# Swapping side chains in a minibinder against an E. coli glycosyltransferase-like protein

The target was the glycosyltransferase 2-like prokaryotic type domain-containing protein from Escherichia coli.

Target sequence: MLTIITPVHCTSRNDYLYQRTKYFIENSYIDSKIERIIVDFGSLDSIMEEFKTLSKNKGIEFYSLGLKGESFSIGLCRNYGVTKAKKEFITFQDVDLYAPQSIYKSILLRLSSSKEYNYIESVPCLYLSEDYTEEYKKKESWDDAHNDAYQNYQLKNTQVSRCMLLLRQ

Starting binder: GRRYRGLLIFDHDDDLLVAVIDLETNILLVAPITSEQAEAIENDGDFDSVDFDPSGVEEDEDGRQRVRI

Computed backbone of the complex, before any changes:
């Protein structure tokens, strides 16, 4: 039903993006109605091979553009991912966006009940402090953690932005 | 400095479309563009010639926004 496309680009294991990308792959929500596609722009070869292996272990499709030494282009990765997407609907999720399974289930339910979907849609996200992000990672229930963060950070919602775009193929 | 965050340029029904977030209003904007406009956006981040119409945006009680295409 839904393809989720995630760009990645990591040139060093000392880059904060290395641990974040690894965490994203290892903790991705997996569902039979969701196709996940990772598009690597030009990560260091040994890192790219590691992410490829982690992705395969999770059933995530992995492609690499091999564009080493060039400026990272999220747009090129997203466009490439769209050419590989096999599901009717497409969305985009970057490695620093955490979503509980209830968000995915809500999207899937909405898409399954729609006979005509002629829209592009964005979903709001909350920007969290570094300290609260670390507390989020420790919780066993992301649904509870997400609801708590939303209630406690609504007064800080000047940082609310649109992160996930949903469109019909 | 930037007013718009470019999210995606895509084809739909023979049209080339751009989707952005207006950083001043936090509103999803979608507009048809020409190939020349797409190059200006991709190469220079230049949205000056794009004719965005914010009146088409719908928002639900959960804060999701959508634009009919």
């Amino acid at each position: 039903m839904l393809t989720i496309i995630t760009p990645v680009h990591c040139t060093s294991r000392n880059d904060y993006l290395y641990q974040r990308t690894k965490y994203f792959i290892e903790n991705s929500y997996i569902d039979s109605k969701i196709e996940r596609i990772i598009v690597d722009f030009g990560s260091l070869d040994s890192i790219m091979e590691e992410f490829k292996t982690l992705s395969k272990n999770k059933g995530i499709e992995f492609y690499s553009l091999g564009l080493k030494g060039e400026s990272f282009s999220i747009g090129l990765c997203r466009n490439y991912g769209v050419t590989k997407a096999k599901k009717e609907f497409i969305t985009f999720q970057d490695v620093d966006l955490y979503a509980p399974q209830s968000i995915y289930k809500s999207i899937l339910l909405r898409l399954s009940s729609s006979k005509e979907y002629n829209y592009i849609e964005s979903v709001p996200c909350l920007y969290l402090s570094e300290d609260y992000t670390e507390e989020y990672k420790k919780k066993e229930s992301w649904d509870d953690a997400h609801n708590d963060a939303y209630q406690n950070y609504q007064l800080k919602n000047t940082q609310v932005s649109r992160c996930m775009l949903l469109l019909r193929q | 400095g930037r007013r718009y965050r470019g999210l995606l340029i895509f084809d739909h029904d023979d049209d080339l479309l751009v989707a952005v977030i207006d950083l001043e209003t936090n509103i999803l904007l979608v507009a048809p563009i020409t190939s020349e406009q797409a190059e200006a956006i991709e190469n220079d981040g230049d949205f000056d010639s794009v004719d965005f119409d914010p009146s088409g945006v719908e928002e639900d009680e959960d804060g999701r926004q959508r634009v009919r295409i």

All structures and outcomes here were computed, not measured by experiment.

## Step 1: N26->D and A31->V

The first step paired N26->D with A31->V in the binder's third strand. N26 had hydrogen-bonded to target V160 and R162, while A31 had no lasting contact. The change seemed to do nothing for predicted binding. D26 rested against target Q159 instead, suggesting that the old bonds were dispensable. The starting binder remained the working design.

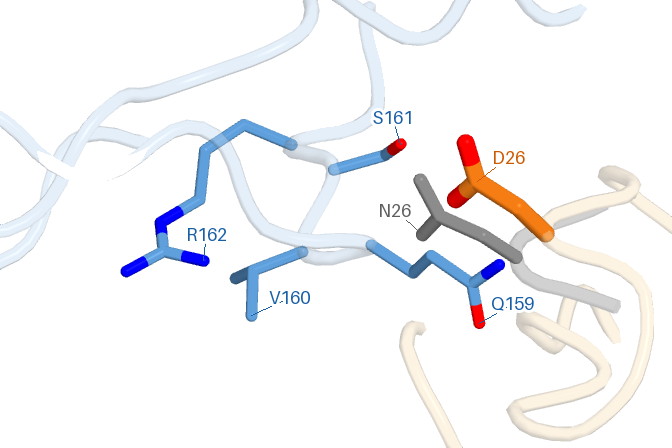
N26->D near target Q159, V160 and R162, with the old side chain gray, the new one orange and target residues blue. These views use one predicted model apiece and draw its polar contacts as dashes; the text follows the consensus of the predictions, so the two can differ.

## Step 2: E58->L

Binder E58, in the fourth strand, only grazed target Y119. In the model, E58->L rendered the binder no more or less sticky, and was dropped. Leucine also just brushed the ring, probably burying too little surface to matter.

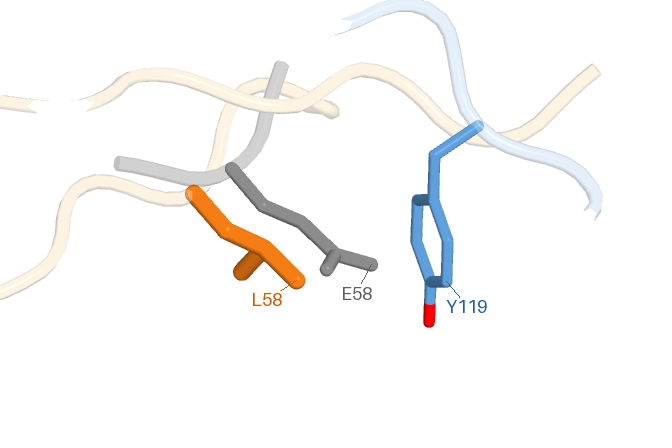
E58->L beside target Y119.

## Step 3: F10->M and G63->L

These swaps replaced first-strand F10, which lay against target I120, and fifth-strand G63, which made a backbone hydrogen bond to target R162. Computationally, the binder carrying both bound unfavorably compared with the working design. It could not be placed reliably, so either the lost ring or the bulk replacing glycine may have been responsible.

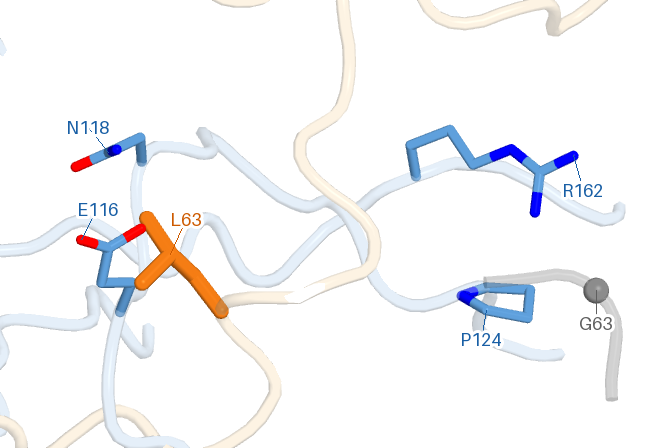
G63->L, laid onto the earlier pose, near target P124 and R162.

## Step 4: G63->A

G63->A added only a methyl group to the glycine bonded to target R162. The variant's predicted binding underperformed the working design. Its placement was again uncertain. Since both variants lacking this glycine lost ground, the position may need glycine's small size or backbone freedom.

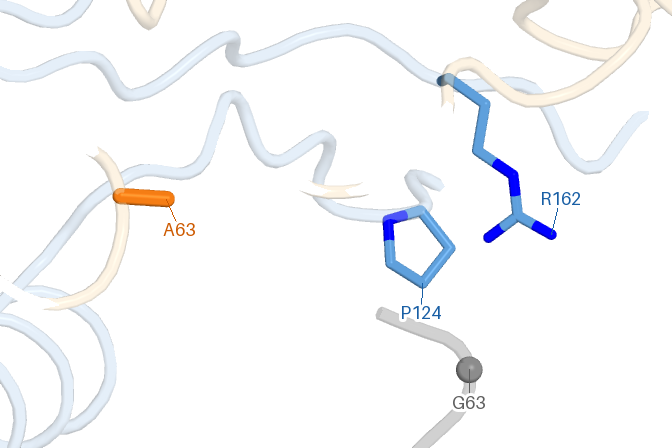
G63->A, laid onto the earlier pose, near target P124 and R162.

## Step 5: R5->D and L7->W

Both swaps fell in a loop near the binder's N-terminus. R5 had hydrogen-bonded to target S161, while L7 touched target L165 and made a backbone hydrogen bond to R78. The change seemed to help predicted binding greatly, and the variant became the working design.

W7 lay against the target helix at G75, L76 and N79, and binder I9 gained a backbone hydrogen bond to N79. Glycine leaves room on a helix surface, which could suit tryptophan's broad ring. Binder D5 sat near the similarly charged target D94, an unlikely benefit, though this step could not separate the swaps.

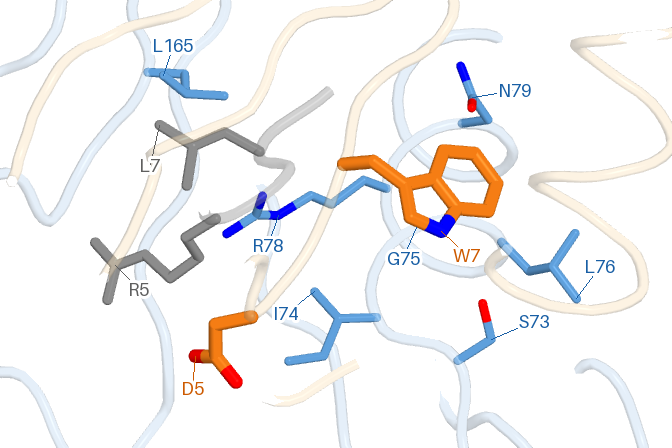
L7->W and R5->D with target G75, L76, R78, N79 and L165.

## Step 6: D5->F

D5->F removed the binder's negative charge near target D94. The swap left the modelled binder about as sticky as before, so D5 stayed. F5 leaned on target I74, while a salt bridge from binder R64 to target E121 disappeared. These effects may have cancelled, or position 5 may matter little.

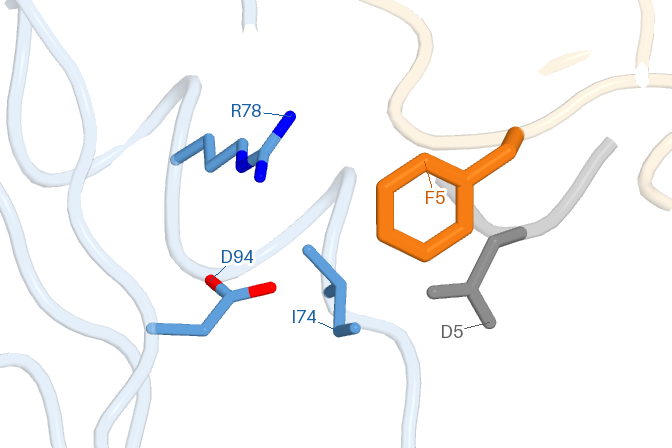
D5->F near target I74, R78 and D94.

## Step 7: L8->F and E42->M

Before these swaps, first-strand L8 nestled against target R78, F92 and L167, and helical E42 skimmed target L76. Computationally, the binder carrying L8->F and E42->M bound comparably to the working design, and neither was kept. F8 met target N79, V82 and F92, and M42 settled onto L76, but binder R64 lost its salt bridge. Extra hydrophobic surface apparently brought no net gain.

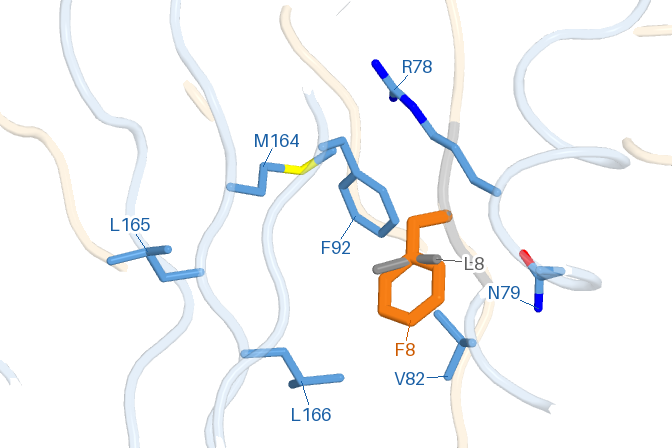
L8->F among target R78, N79, V82 and F92.

## Step 8: N26->K

Binder N26 was now hydrogen-bonded to target S161 and the backbone of V160 and R162. The N26->K variant's predicted binding outperformed the working design, and the swap was carried forward.

K26 itself hardly reached target V160. Elsewhere, backbone hydrogen bonds formed from binder D5, G6 and Q65 to target G75, R78 and S122, respectively, while binder G63 and Q65 let go of target R162. The benefit may have come from a shift in how the whole binder sat.

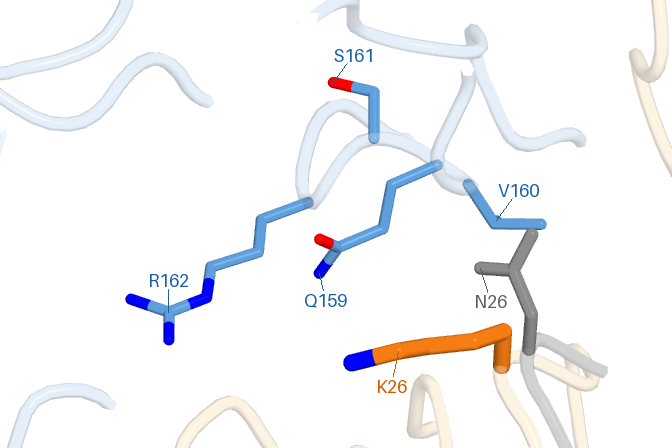
N26->K near target V160, S161 and R162.

## Step 9: L8->Y and R64->K

This step replaced binder L8, then touching target N79 and F92, and fifth-strand R64, which lay against the likewise positive target R110. The change seemed to hurt predicted binding. Y8 reached the same residues as F8 had, and K64 touched target V123 while staying near R110. Binder D5 and Q65 lost their new bonds. Burying tyrosine's hydroxyl may have been costly, but neither swap was tested alone.

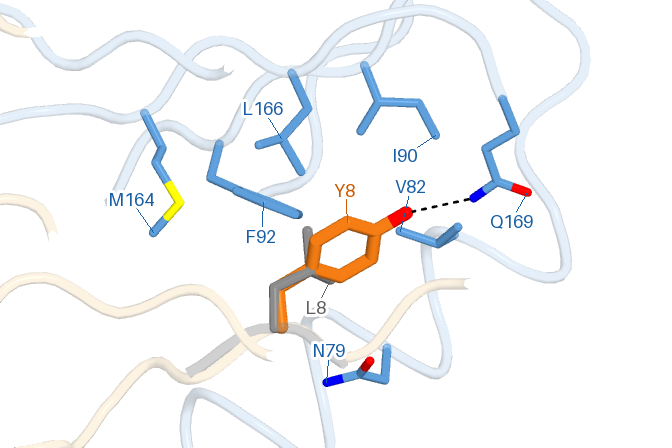
L8->Y among target N79, V82 and F92.

## Step 10: A19->E and L28->V

Second-strand A19 lightly touched target I120, and third-strand L28 pressed against target I120 and E121. In the prediction, A19->E with L28->V rendered the binder far less sticky. No dependable bound arrangement emerged. A charge beside a hydrophobic side chain, shorter packing at position 28, or both could have been the cause.

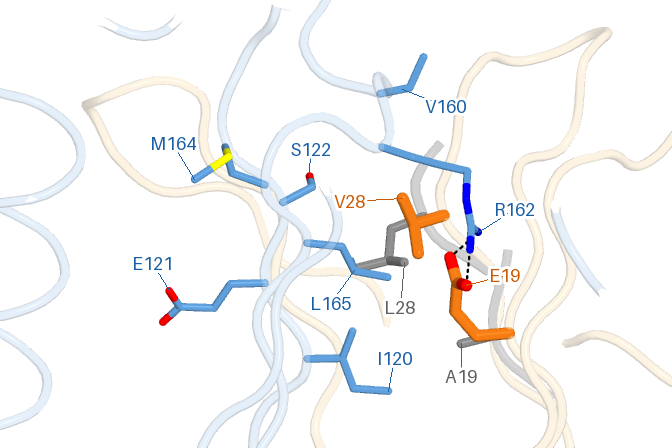
L28->V and A19->E near target I120, E121 and S122.

## Step 11: I21->T

I21->T put a smaller, polar residue in the binder's second strand, where isoleucine had grazed target S122. Computationally, this binder bound unfavorably compared with the working design. T21 touched target S161, but the bonds recently gained by binder D5 and Q65 vanished. Isoleucine's hydrophobic bulk may have helped seat the sheet.

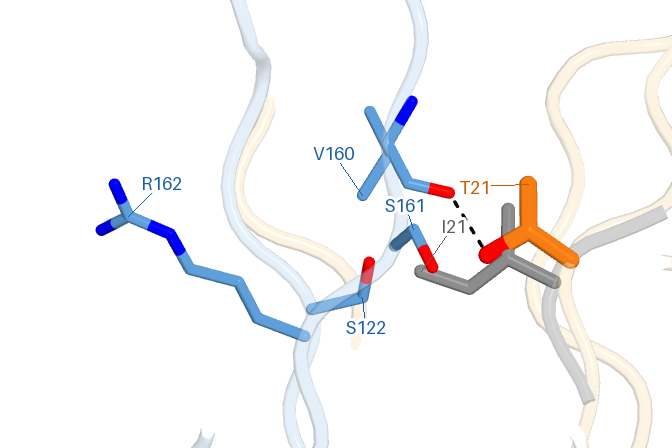
I21->T near target S122, S161 and R162.

## Step 12: R66->E

R66->E reversed the charge of a fifth-strand residue lying along target Y119 and E121. The variant's predicted binding fell far short of the working design. E66 kept both neighbours, so repulsion from target E121 was a likely cause. The same bonds from binder D5 and Q65 were also lost.

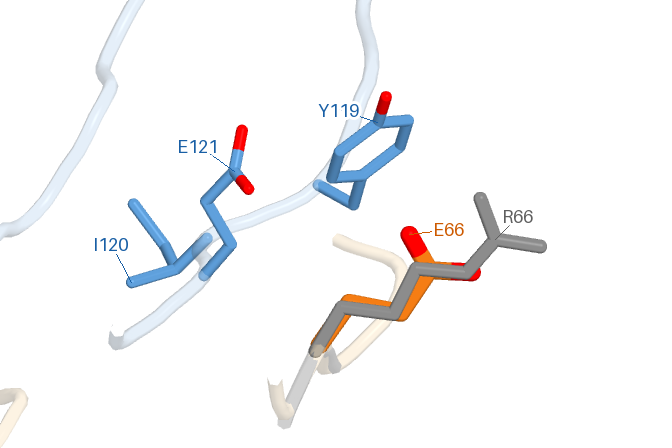
R66->E beside target Y119, I120 and E121.

## Step 13: W7->L

W7->L restored the original leucine where tryptophan covered target G75, L76 and N79 and made a backbone hydrogen bond to N79. The change seemed to hurt predicted binding badly. The binder's position became uncertain, perhaps because leucine could not span that helix surface. This lone reversal pointed to tryptophan as the main source of the gain in step 5.

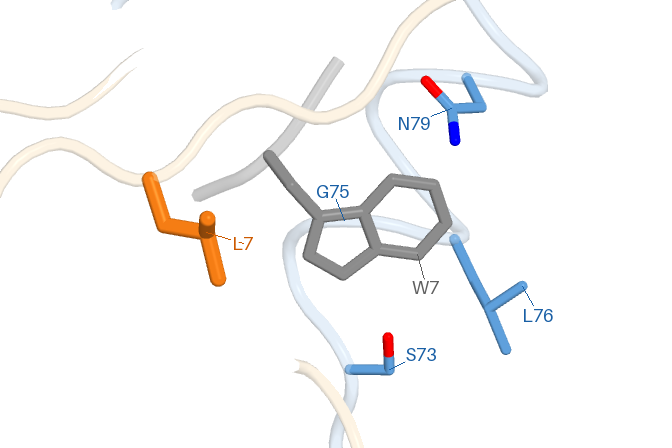
W7->L near target G75, L76 and N79.

## Step 14: I69->N

The binder's last residue, I69, paired its backbone with that of target N118 and rested on Y119. I69->N rendered the modelled binder much less sticky. No trustworthy placement resulted. Asparagine could in principle make the same backbone bond, so the nonpolar side chain probably mattered.

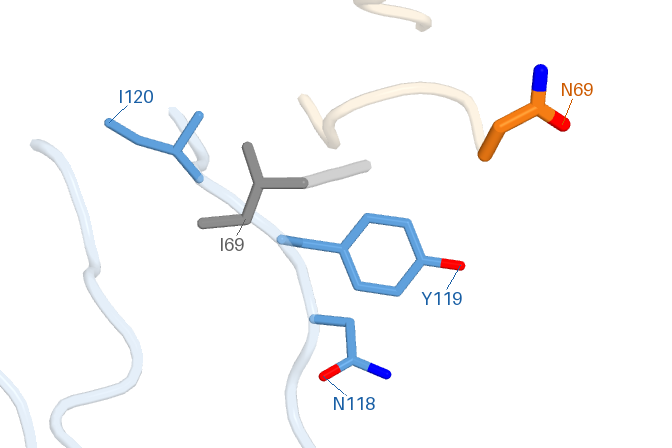
I69->N, laid onto the earlier pose, near target N118, Y119 and I120.

## Step 15: L23->Q

L23->Q altered a binder loop residue that scarcely reached target R162. Computationally, this binder bound favorably compared with the working design, and replaced it. Q23 had no persistent target contact, yet R162 regained a salt bridge with binder E59, a backbone hydrogen bond with G63 and packing with Q65. Glutamine may have turned toward water, letting the arginine settle among those partners.

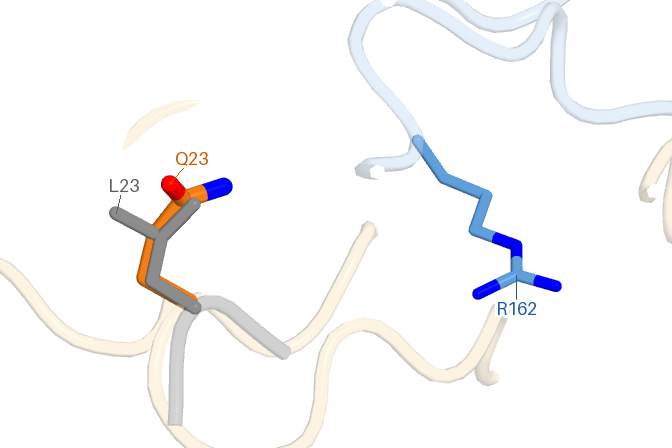
L23->Q near target R162.

## Step 16: L28->A

L28->A trimmed the binder leucine covering target I120 and E121. The variant's predicted binding underperformed the working design by a wide margin. A28 only brushed target S122, and a new salt bridge from binder R66 to target E121 did not compensate. Leucine's reach appeared important, consistent with step 10.

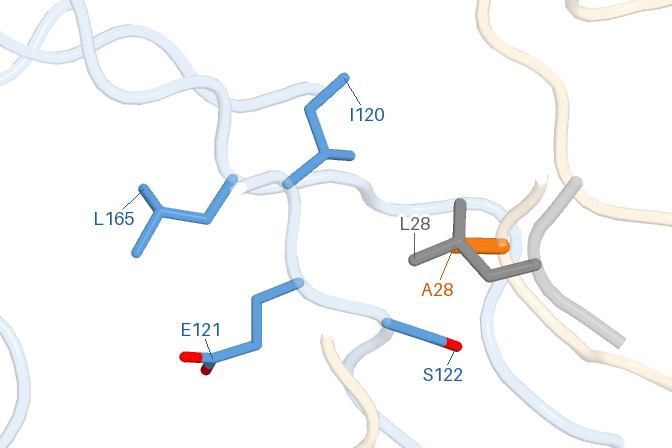
L28->A near target I120, E121 and S122.

## Step 17: L8->V

L8->V shortened the binder side chain touching target N79, F92 and L167. The change seemed to make no difference to predicted binding, and L8 stayed. V8 met target R78 and F92, while binder W7 lost its hydrogen bond to target N79. Position 8 apparently tolerated nonpolar residues of several sizes.

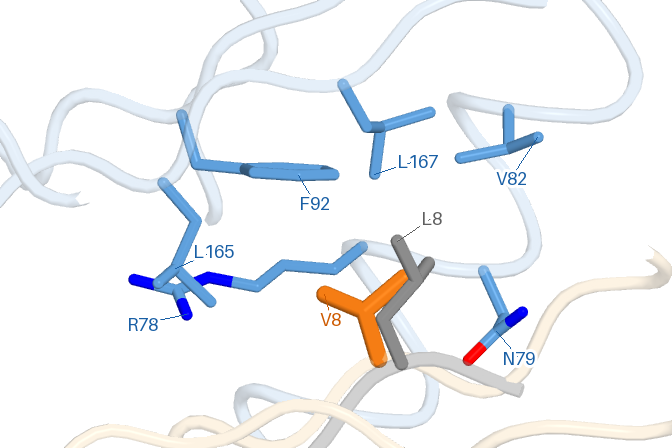
L8->V among target R78, N79, F92 and L167.

## The final design

The best design came from step 15 and carried R5->D, L7->W, L23->Q and N26->K. It was predicted to bind far better than the start, with a confidently modelled interface.

Final sequence: GRRYDGWLIFDHDDDLLVAVIDQETKILLVAPITSEQAEAIENDGDFDSVDFDPSGVEEDEDGRQRVRI

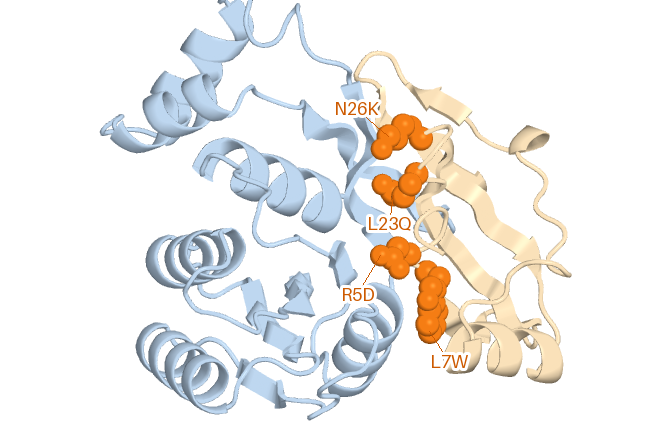
The final complex, with the target pale blue, the binder pale orange and the changed side chains as orange spheres.

## What this target wants from a binder

The predictions favored a binder whose Q65, V67 and I69 paired backbones with target S122, I120 and N118. Nonpolar binder residues F10, A19, L28, V30 and I69 surrounded target I120, and a large aromatic at binder position 7 covered the target helix around G75.

They also favored, on the binder, a nonpolar residue at 8, isoleucine at 21, glycine at 63 and arginine at 66. Glutamine at 23 and lysine at 26 seemed to help indirectly, while added hydrophobicity at 5, 31, 42 or 58 brought no evident gain.

The swaps to avoid, by these predictions, were shrinking binder W7 or L28, making I21 or I69 polar, giving G63 a side chain, and placing a negative charge at 66, beside target E121.